Designing an antibody Fv against a MerR family regulator

The target, a MerR family transcriptional regulator from Bacteroidota, or possibly one domain of it: MSNNFVHSSNKTTPSVPYKEVNEDHLKVYYPIGEVAEMLGVNVSLIRYWENEFDALKPVRNKKGNRFFTRNDLEYLRRIHQLVKVQGYTLDGAKKFLEESEQEWKRKQQLVQRLENIRAELQNLKRSLQL

The starting antibody: VH: EVQLVESGGDLVKPGGSLKLSCAASRFKKLLAYISWVRQTPDKRLEWVATIELFNGNIYYPDSVKGRFTISRDNAKNTLYLQMSSLRSEDTAMYYCARTDLNFKEYWGQGTSVTVSS VL: DVVMTQTPLSLPVSLGDQASISCRSSQSLLLGGSNNALHWYLQKPGQSPKVLMYKASNRASGVSDRFSGSGSGTDFTLKISRVEAEDLGVYFCSQNLNGRLTFGAGTKLELK

Predicted complex (target, then binder):
Amino acid sequence: MSNNFVHSSNKTTPSVPYKEVNEDHLKVYYPIGEVAEMLGVNVSLIRYWENEFDALKPVRNKKGNRFFTRNDLEYLRRIHQLVKVQGYTLDGAKKFLEESEQEWKRKQQLVQRLENIRAELQNLKRSLQL
Amino acid sequence: EVQLVESGGDLVKPGGSLKLSCAASRFKKLLAYISWVRQTPDKRLEWVATIELFNGNIYYPDSVKGRFTISRDNAKNTLYLQMSSLRSEDTAMYYCARTDLNFKEYWGQGTSVTVSS
Amino acid sequence: DVVMTQTPLSLPVSLGDQASISCRSSQSLLLGGSNNALHWYLQKPGQSPKVLMYKASNRASGVSDRFSGSGSGTDFTLKISRVEAEDLGVYFCSQNLNGRLTFGAGTKLELK
Repeated sequence: MSNNFVHSSNKTTPSVPYKEVNEDHLKVYYPIGEVAEMLGVNVSLIRYWENEFDALKPVRNKKGNRFFTRNDLEYLRRIHQLVKVQGYTLDGAKKFLEESEQEWKRKQQLVQRLENIRAELQNLKRSLQL
Repeated sequence: EVQLVESGGDLVKPGGSLKLSCAASRFKKLLAYISWVRQTPDKRLEWVATIELFNGNIYYPDSVKGRFTISRDNAKNTLYLQMSSLRSEDTAMYYCARTDLNFKEYWGQGTSVTVSS
Repeated sequence: DVVMTQTPLSLPVSLGDQASISCRSSQSLLLGGSNNALHWYLQKPGQSPKVLMYKASNRASGVSDRFSGSGSGTDFTLKISRVEAEDLGVYFCSQNLNGRLTFGAGTKLELK
């Protein structure tokens, strides 16, 4: 999840070019060294966060090397924002992410229920048209 | 060392358009953001636009929303600010600045935009 | 938007003086943790602004330990223990609480 003020204060304008979708979406996995460079932290800190945050589960190859998805990168970015930028304690960051994730899950469940209702109404409409 | 070079500043008439460029020498890190900040003739600083490089999210203040559009070309390591419906109050020195997640900030030298009849 | 008020707007000094610049925000800049979204910039004549302090009290790379920042919430102070000629210019505070950056009007540090 990104910072609340990012979602609420300024939305993208209608003129945003399609070029905002770039080749970076083609990369599926990132090795831990590249992730450390992108975050500006030591590899050891990323390993530490992996051990502390249960939701962070990078894929491992046969040699045991870690590979992070874009979703893993976004989760690491959120940890970084809370701890390094905002000054949360590690326990505070865990609690914040747990609460935010529960709220996000409730929201997704509601969206799914509304989608199911919409689909059922569409099917009923078709059956009445026989 | 990161270097940012702005270009494209010019003299334009009110209602005109102008496209500014910000070329970066090292544009590889996806977990940074780039902003346009302008300094008006009275020396005040005003934020104009931001892009988050990782997710492509873009933000504008109300003063320029709908008139300015930020975009990028990753192949050229270049960020653009398309300005339209320009007004006299848009006259300023326009800077681009790159900020990483650890508050390292790099500013260009600016490009001058004058909107005058 | 968050209004940033700097005082004084002009600060005449002699070299070697201690200088103090105040920045006040219309809203608390305290983020969800213990950090404040308050930053200081110095703009020397003919140059672009450069980050001097971030998160109120952290010096940017290469900034002399003569500079110190303090404060939390709405009231912040930048101090220079011994002013040198290279410190002259305009000092700005800024906030980035909600991604909508705003700046103070600036404090011009100049020789008497």

The Fv meets target helices around Met38, Leu39 and Arg70 to Gln86, along with nearby loops and the N-terminal stretch. Antibody residues are marked VH or VL and numbered sequentially along each chain; unmarked residues are the target's. All structures here are modeled, so every binding effect is a prediction rather than a measurement. Each design is built on the best so far, the incumbent.

Problem: What does VL Leu97→Met do in CDR-L3?

Solution: It is predicted to be harmless, and the incumbent stays. Neither side chain holds a steady target contact. The pose shifts, gaining hydrogen bonds to Lys19 and losing packing on Asn10, with no net benefit.

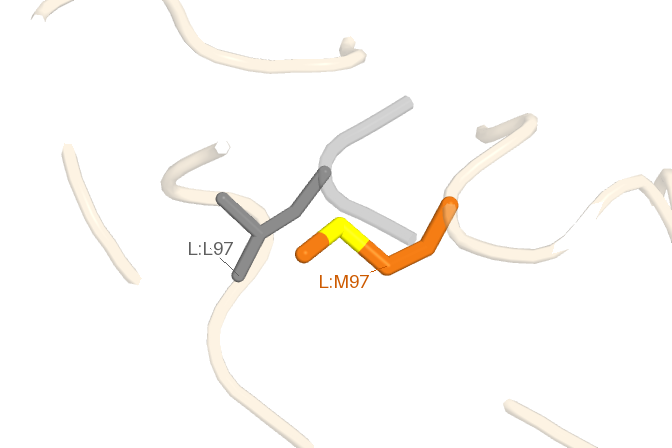
VL Leu97→Met, with the old side chain gray and the new one orange; target residues, blue in these close-ups, are too distant to appear here. Here and below, any dashes link polar atoms that lie close in one sampled model; some don't hold up in repeat predictions, and the text doesn't count them.

Problem: How does VH Glu52→Gly fare in CDR-H2?

Solution: Predicted affinity falls. The glutamate only grazes Val6 and Arg77, yet with glycine no reliable pose emerges. Removing a negative charge near Arg77, or loosening the loop, may be responsible.

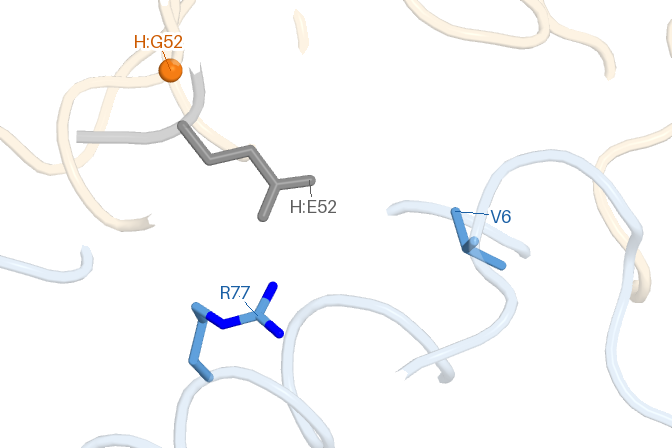
VH Glu52→Gly beside Val6 and Arg77.

Problem: What follows from VH Leu31→Phe/VL Asn35→Tyr?

Solution: A large predicted loss, with no dependable pose. In the incumbent, VH Leu31 of CDR-H1 packs on Met38 and Leu39, while VL Asn35 of CDR-L1 hydrogen-bonds to the backbone of Val85 and Gln86. Either bulky ring could disturb the fit.

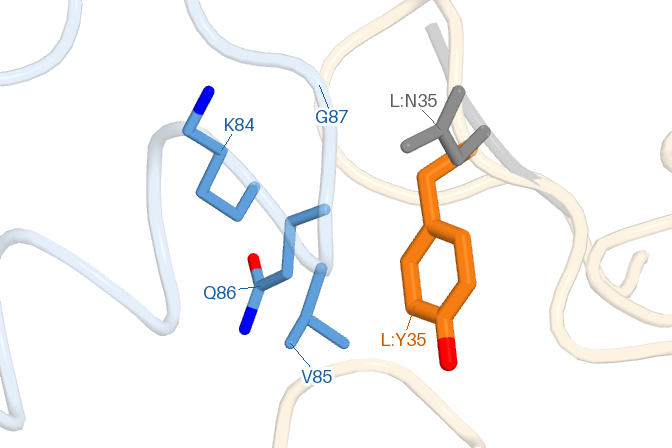
VL Asn35→Tyr overlaid on the earlier pose, near Lys84, Val85, Gln86 and Gly87.

Problem: What is the effect of VH Leu30→Asn in CDR-H1?

Solution: The design scores far below the incumbent. The leucine rests on Met38, and with asparagine the complex cannot be modeled confidently. A polar amide is probably a poor partner for that greasy surface.

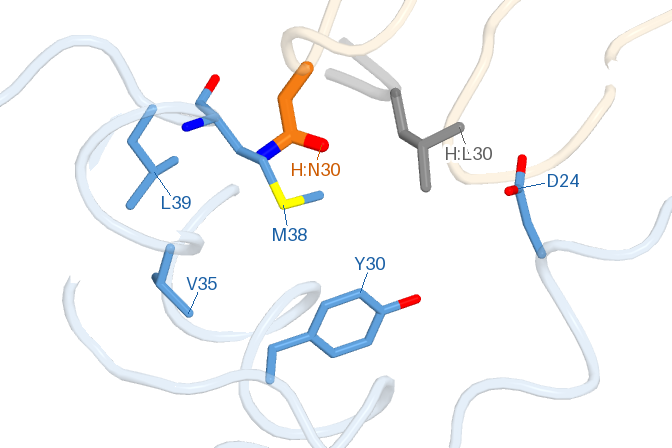
VH Leu30→Asn overlaid on the earlier pose, near Tyr30, Met38 and Leu39.

Problem: What comes of VH Glu52→Asp/VL Ser34→Gly?

Solution: Predicted affinity rises sharply, making this the incumbent. The shorter VH Asp52 forms a salt bridge with Arg77, and VH Phe54 and VH Leu101 now pack on that arginine too. In CDR-L1, VL Gly34 keeps the backbone hydrogen bond to Gln86 but gives up the serine's bonds to Gly87. The salt bridge is an attractive explanation, though neither substitution is tested alone.

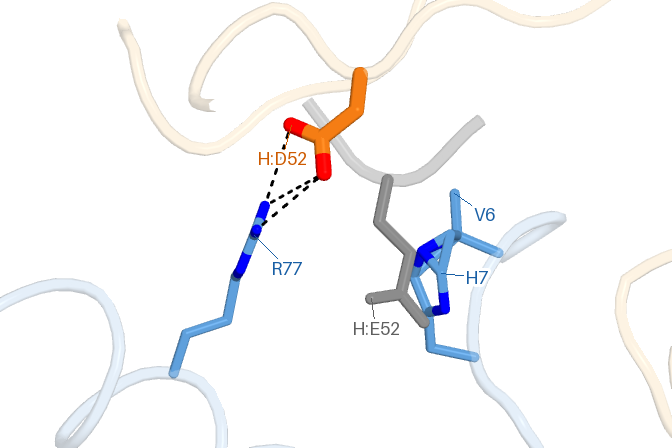
VH Glu52→Asp with Val6, His7 and Arg77.

Problem: Does VH Leu101→Ile matter in CDR-H3?

Solution: Predicted affinity is about level, so the incumbent remains. Isoleucine keeps the packing on Leu39 and trades Arg77 for His80, apparently an even exchange between similar hydrophobic side chains.

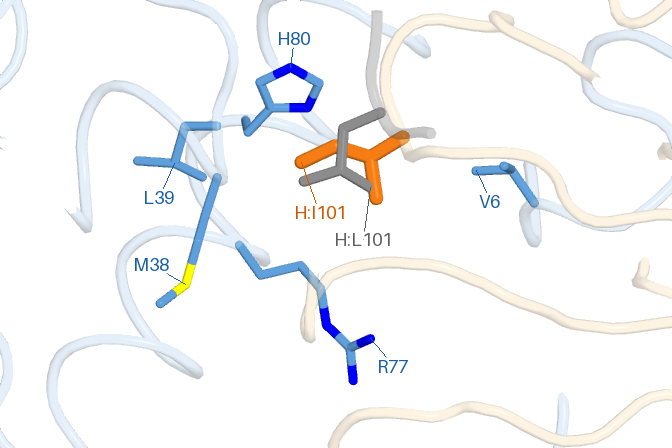
VH Leu101→Ile among Leu39, Arg77 and His80.

Problem: What happens with VH Phe54→Val in CDR-H2?

Solution: It is predicted to be very harmful. Phenylalanine packs on Arg70, Leu73, Glu74 and Arg77. Valine keeps the backbone hydrogen bond to Arg70 but loses the packing on Arg70 and Leu73, probably because it is too short. VH Asp52 also ends up near the like charge of Glu74.

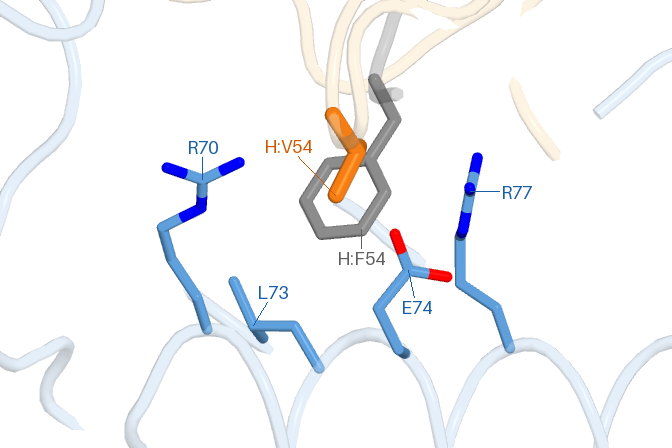
VH Phe54→Val against Arg70, Leu73, Glu74 and Arg77.

Problem: Where does VH Leu30→Arg/VL His39→Tyr lead?

Solution: To a large predicted loss. In the incumbent, VH Leu30 now lies against Tyr30, and VL His39 of CDR-L1 hydrogen-bonds to Ser2. The variant finds no convincing pose. Arginine may spoil a hydrophobic contact, as asparagine seems to, but the larger tyrosine could also be at fault.

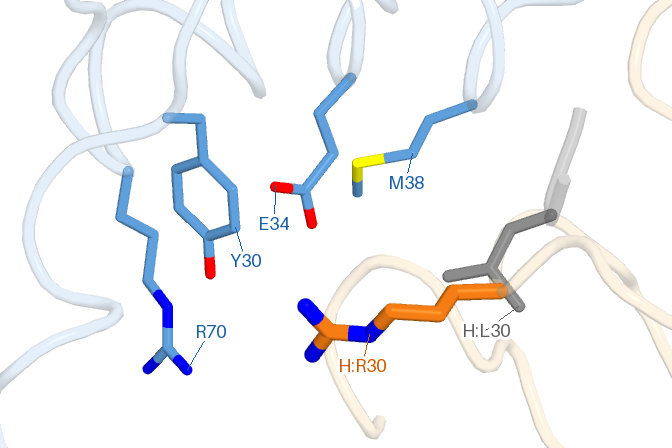
VH Leu30→Arg near Tyr30, Glu34, Met38 and Arg70.

Problem: How does VH Phe54→Leu compare?

Solution: It scores above the incumbent and replaces it. Leucine packs on Arg70, Leu73, Glu74 and Arg77, though the backbone hydrogen bond to Arg70 goes, and VH Leu30 gains packing on Arg70. Taken with valine, this suggests that the position needs hydrophobic reach rather than an aromatic ring.

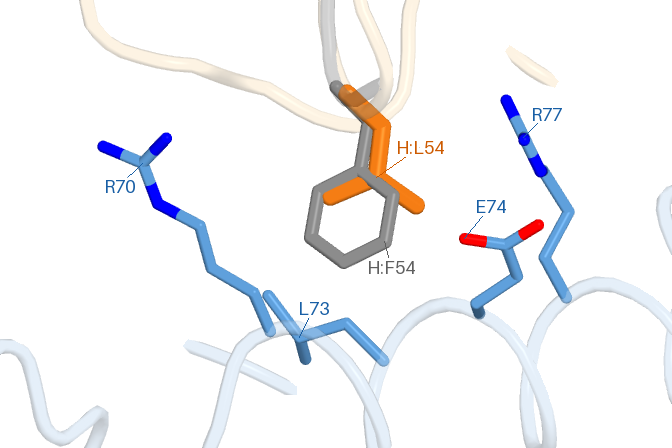
VH Phe54→Leu with Arg70, Leu73, Glu74 and Arg77, the old binder overlaid on the new pose.

Problem: What does VH Leu31→Val/VL Leu31→Phe bring?

Solution: Predicted affinity falls steeply, and the pose becomes uncertain. In the incumbent, VH Leu31 packs on Met38, Leu39 and Arg77, and VL Leu31 of CDR-L1 on Gln86. Valine may leave a gap, or phenylalanine may crowd its site; this pairing cannot tell us which.

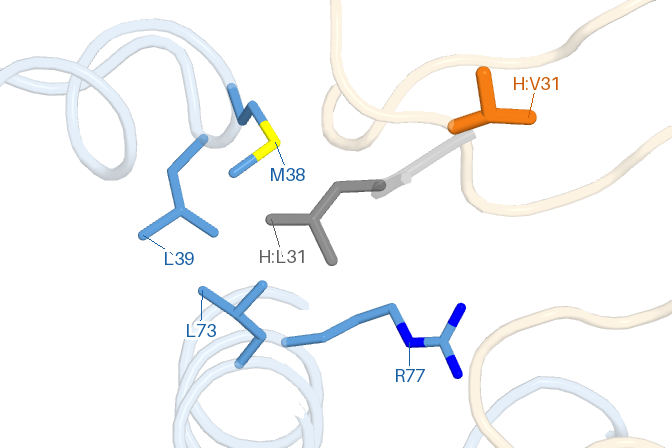
VH Leu31→Val overlaid on the earlier pose, near Met38, Leu39, Leu73 and Arg77.

Problem: What about VL Leu97→Gln?

Solution: It is predicted to be helpful and is carried forward. Like leucine and methionine, glutamine makes no steady target contact. Elsewhere, VH Leu30 gains Leu26 and VH Asn57 hydrogen-bonds to Lys19, but VH Asn102 loses its bonds to Leu39 and His80, and VH Asp52 nears Glu74. These mixed changes do not explain the result.

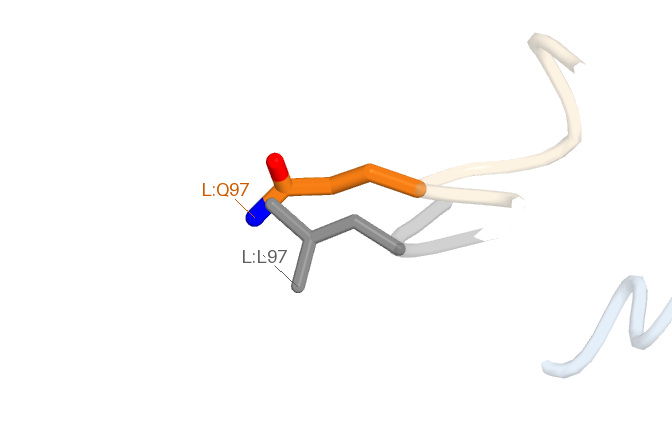
VL Leu97→Gln, the old binder overlaid on the new pose, with no target residue close enough to draw.

Problem: What does VL Asn96→Thr change in CDR-L3?

Solution: There is no clear predicted gain or loss, and the incumbent holds. Asparagine packs on Asn3 and hydrogen-bonds to its backbone, whereas threonine merely brushes Ser2, Asn4 and Val6. The bond to Asn3 seems dispensable.

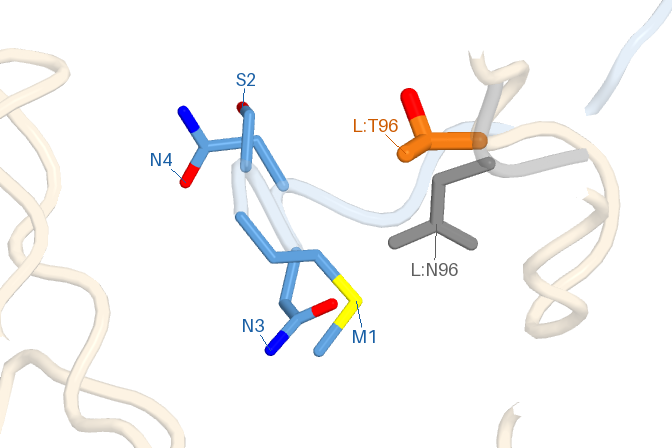
VL Asn96→Thr near Met1, Ser2, Asn3 and Asn4.

Problem: How does VH Leu31→Phe/VH Tyr33→Leu perform in CDR-H1?

Solution: It scores below the incumbent. VH Phe31 preserves the packing on Met38, Leu39, Leu73 and Arg77, but VH Leu33, lacking a hydroxyl, loses the tyrosine's hydrogen bond to Arg77 as well as its packing on Asn4. Salt bridges from VH Arg26 to Glu37 and VH Lys29 to Glu34 also vanish. Either substitution may contribute.

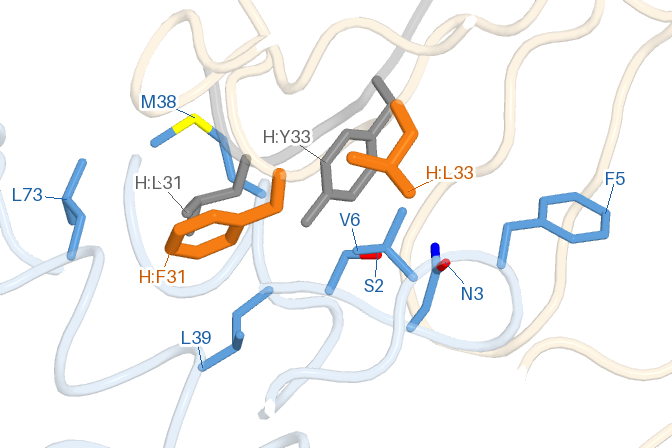
VH Leu31→Phe/VH Tyr33→Leu near Ser2, Asn3, Phe5, Met38, Leu39 and Leu73.

Problem: What results from VH Thr99→Leu in CDR-H3?

Solution: A predicted loss. Threonine packs on Met1 and Ser2, while leucine holds no lasting contact, perhaps being too bulky to sit the same way. VH Arg72 gains a salt bridge to Glu20, but the one to Glu34 is lost, along with VH Asn74's contacts with Asp24 and Leu26.

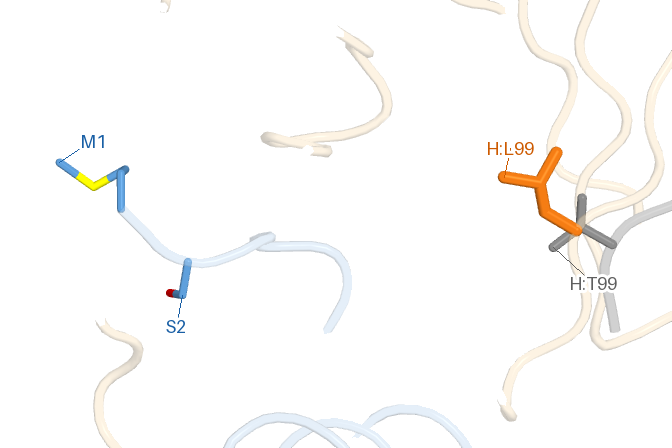
VH Thr99→Leu beside Met1 and Ser2.

Problem: What is the outcome of VH Asn57→Tyr/VH Lys104→Trp?

Solution: The pair is predicted to be very harmful. In CDR-H2, VH Tyr57 swaps a hydrogen bond to Lys19 for packing on Pro17 and Lys19. In CDR-H3, neither lysine nor tryptophan steadily touches the target. The pose shifts and the salt bridges to Glu34 and Glu37 break, a plausible cost that cannot be assigned to one substitution.

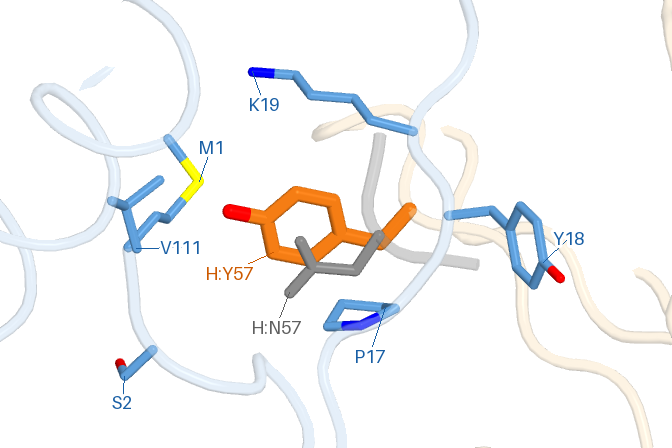
VH Asn57→Tyr near Pro17, Tyr18 and Lys19.

The best design overall carries VH Glu52→Asp/VH Phe54→Leu/VL Ser34→Gly/VL Leu97→Gln. It scores far above the start, with a confidently modeled interface.

Its sequence: VH: EVQLVESGGDLVKPGGSLKLSCAASRFKKLLAYISWVRQTPDKRLEWVATIDLLNGNIYYPDSVKGRFTISRDNAKNTLYLQMSSLRSEDTAMYYCARTDLNFKEYWGQGTSVTVSS VL: DVVMTQTPLSLPVSLGDQASISCRSSQSLLLGGGNNALHWYLQKPGQSPKVLMYKASNRASGVSDRFSGSGSGTDFTLKISRVEAEDLGVYFCSQNQNGRLTFGAGTKLELK

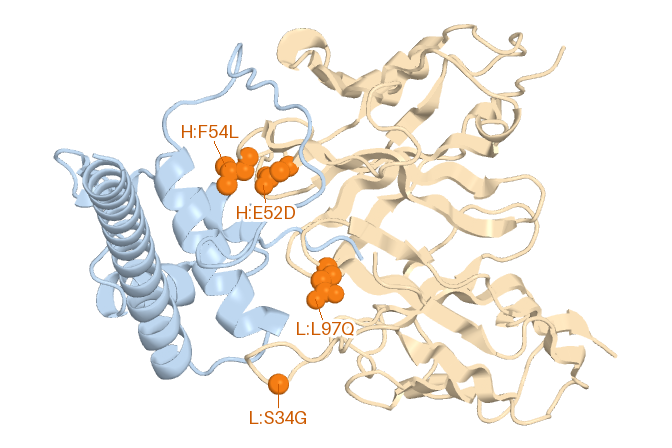
The final complex, with the target pale blue, the binder pale orange and the side chains that differ from the start as orange spheres.

What, then, does this target want? The predictions favor hydrophobic side chains on its helices: leucine at VH 30 against Leu26 and Arg70, at VH 31 against Met38, Leu39 and Leu73, and at VH 54 across Arg70 to Arg77, with leucine or isoleucine at VH 101. Arg77 appears central, held by the charge of VH Asp52 and the hydroxyl of VH Tyr33.

Around this core, the favored design pairs VH Arg26 and VH Lys29 with Glu37 and Glu34, hydrogen-bonds VH Asn57 to Lys19, and binds the backbone of Val85 and Gln86 through VL Gly33, VL Gly34 and VL Asn35. Small threonine suits VH 99, and glutamine is preferred at VL 97 for unclear reasons. The predictions argue against a polar residue at VH 30, glycine at VH 52, a short valine at VH 54 and leucine at VH 99. New aromatic rings also warrant caution, although they were only tried alongside other substitutions.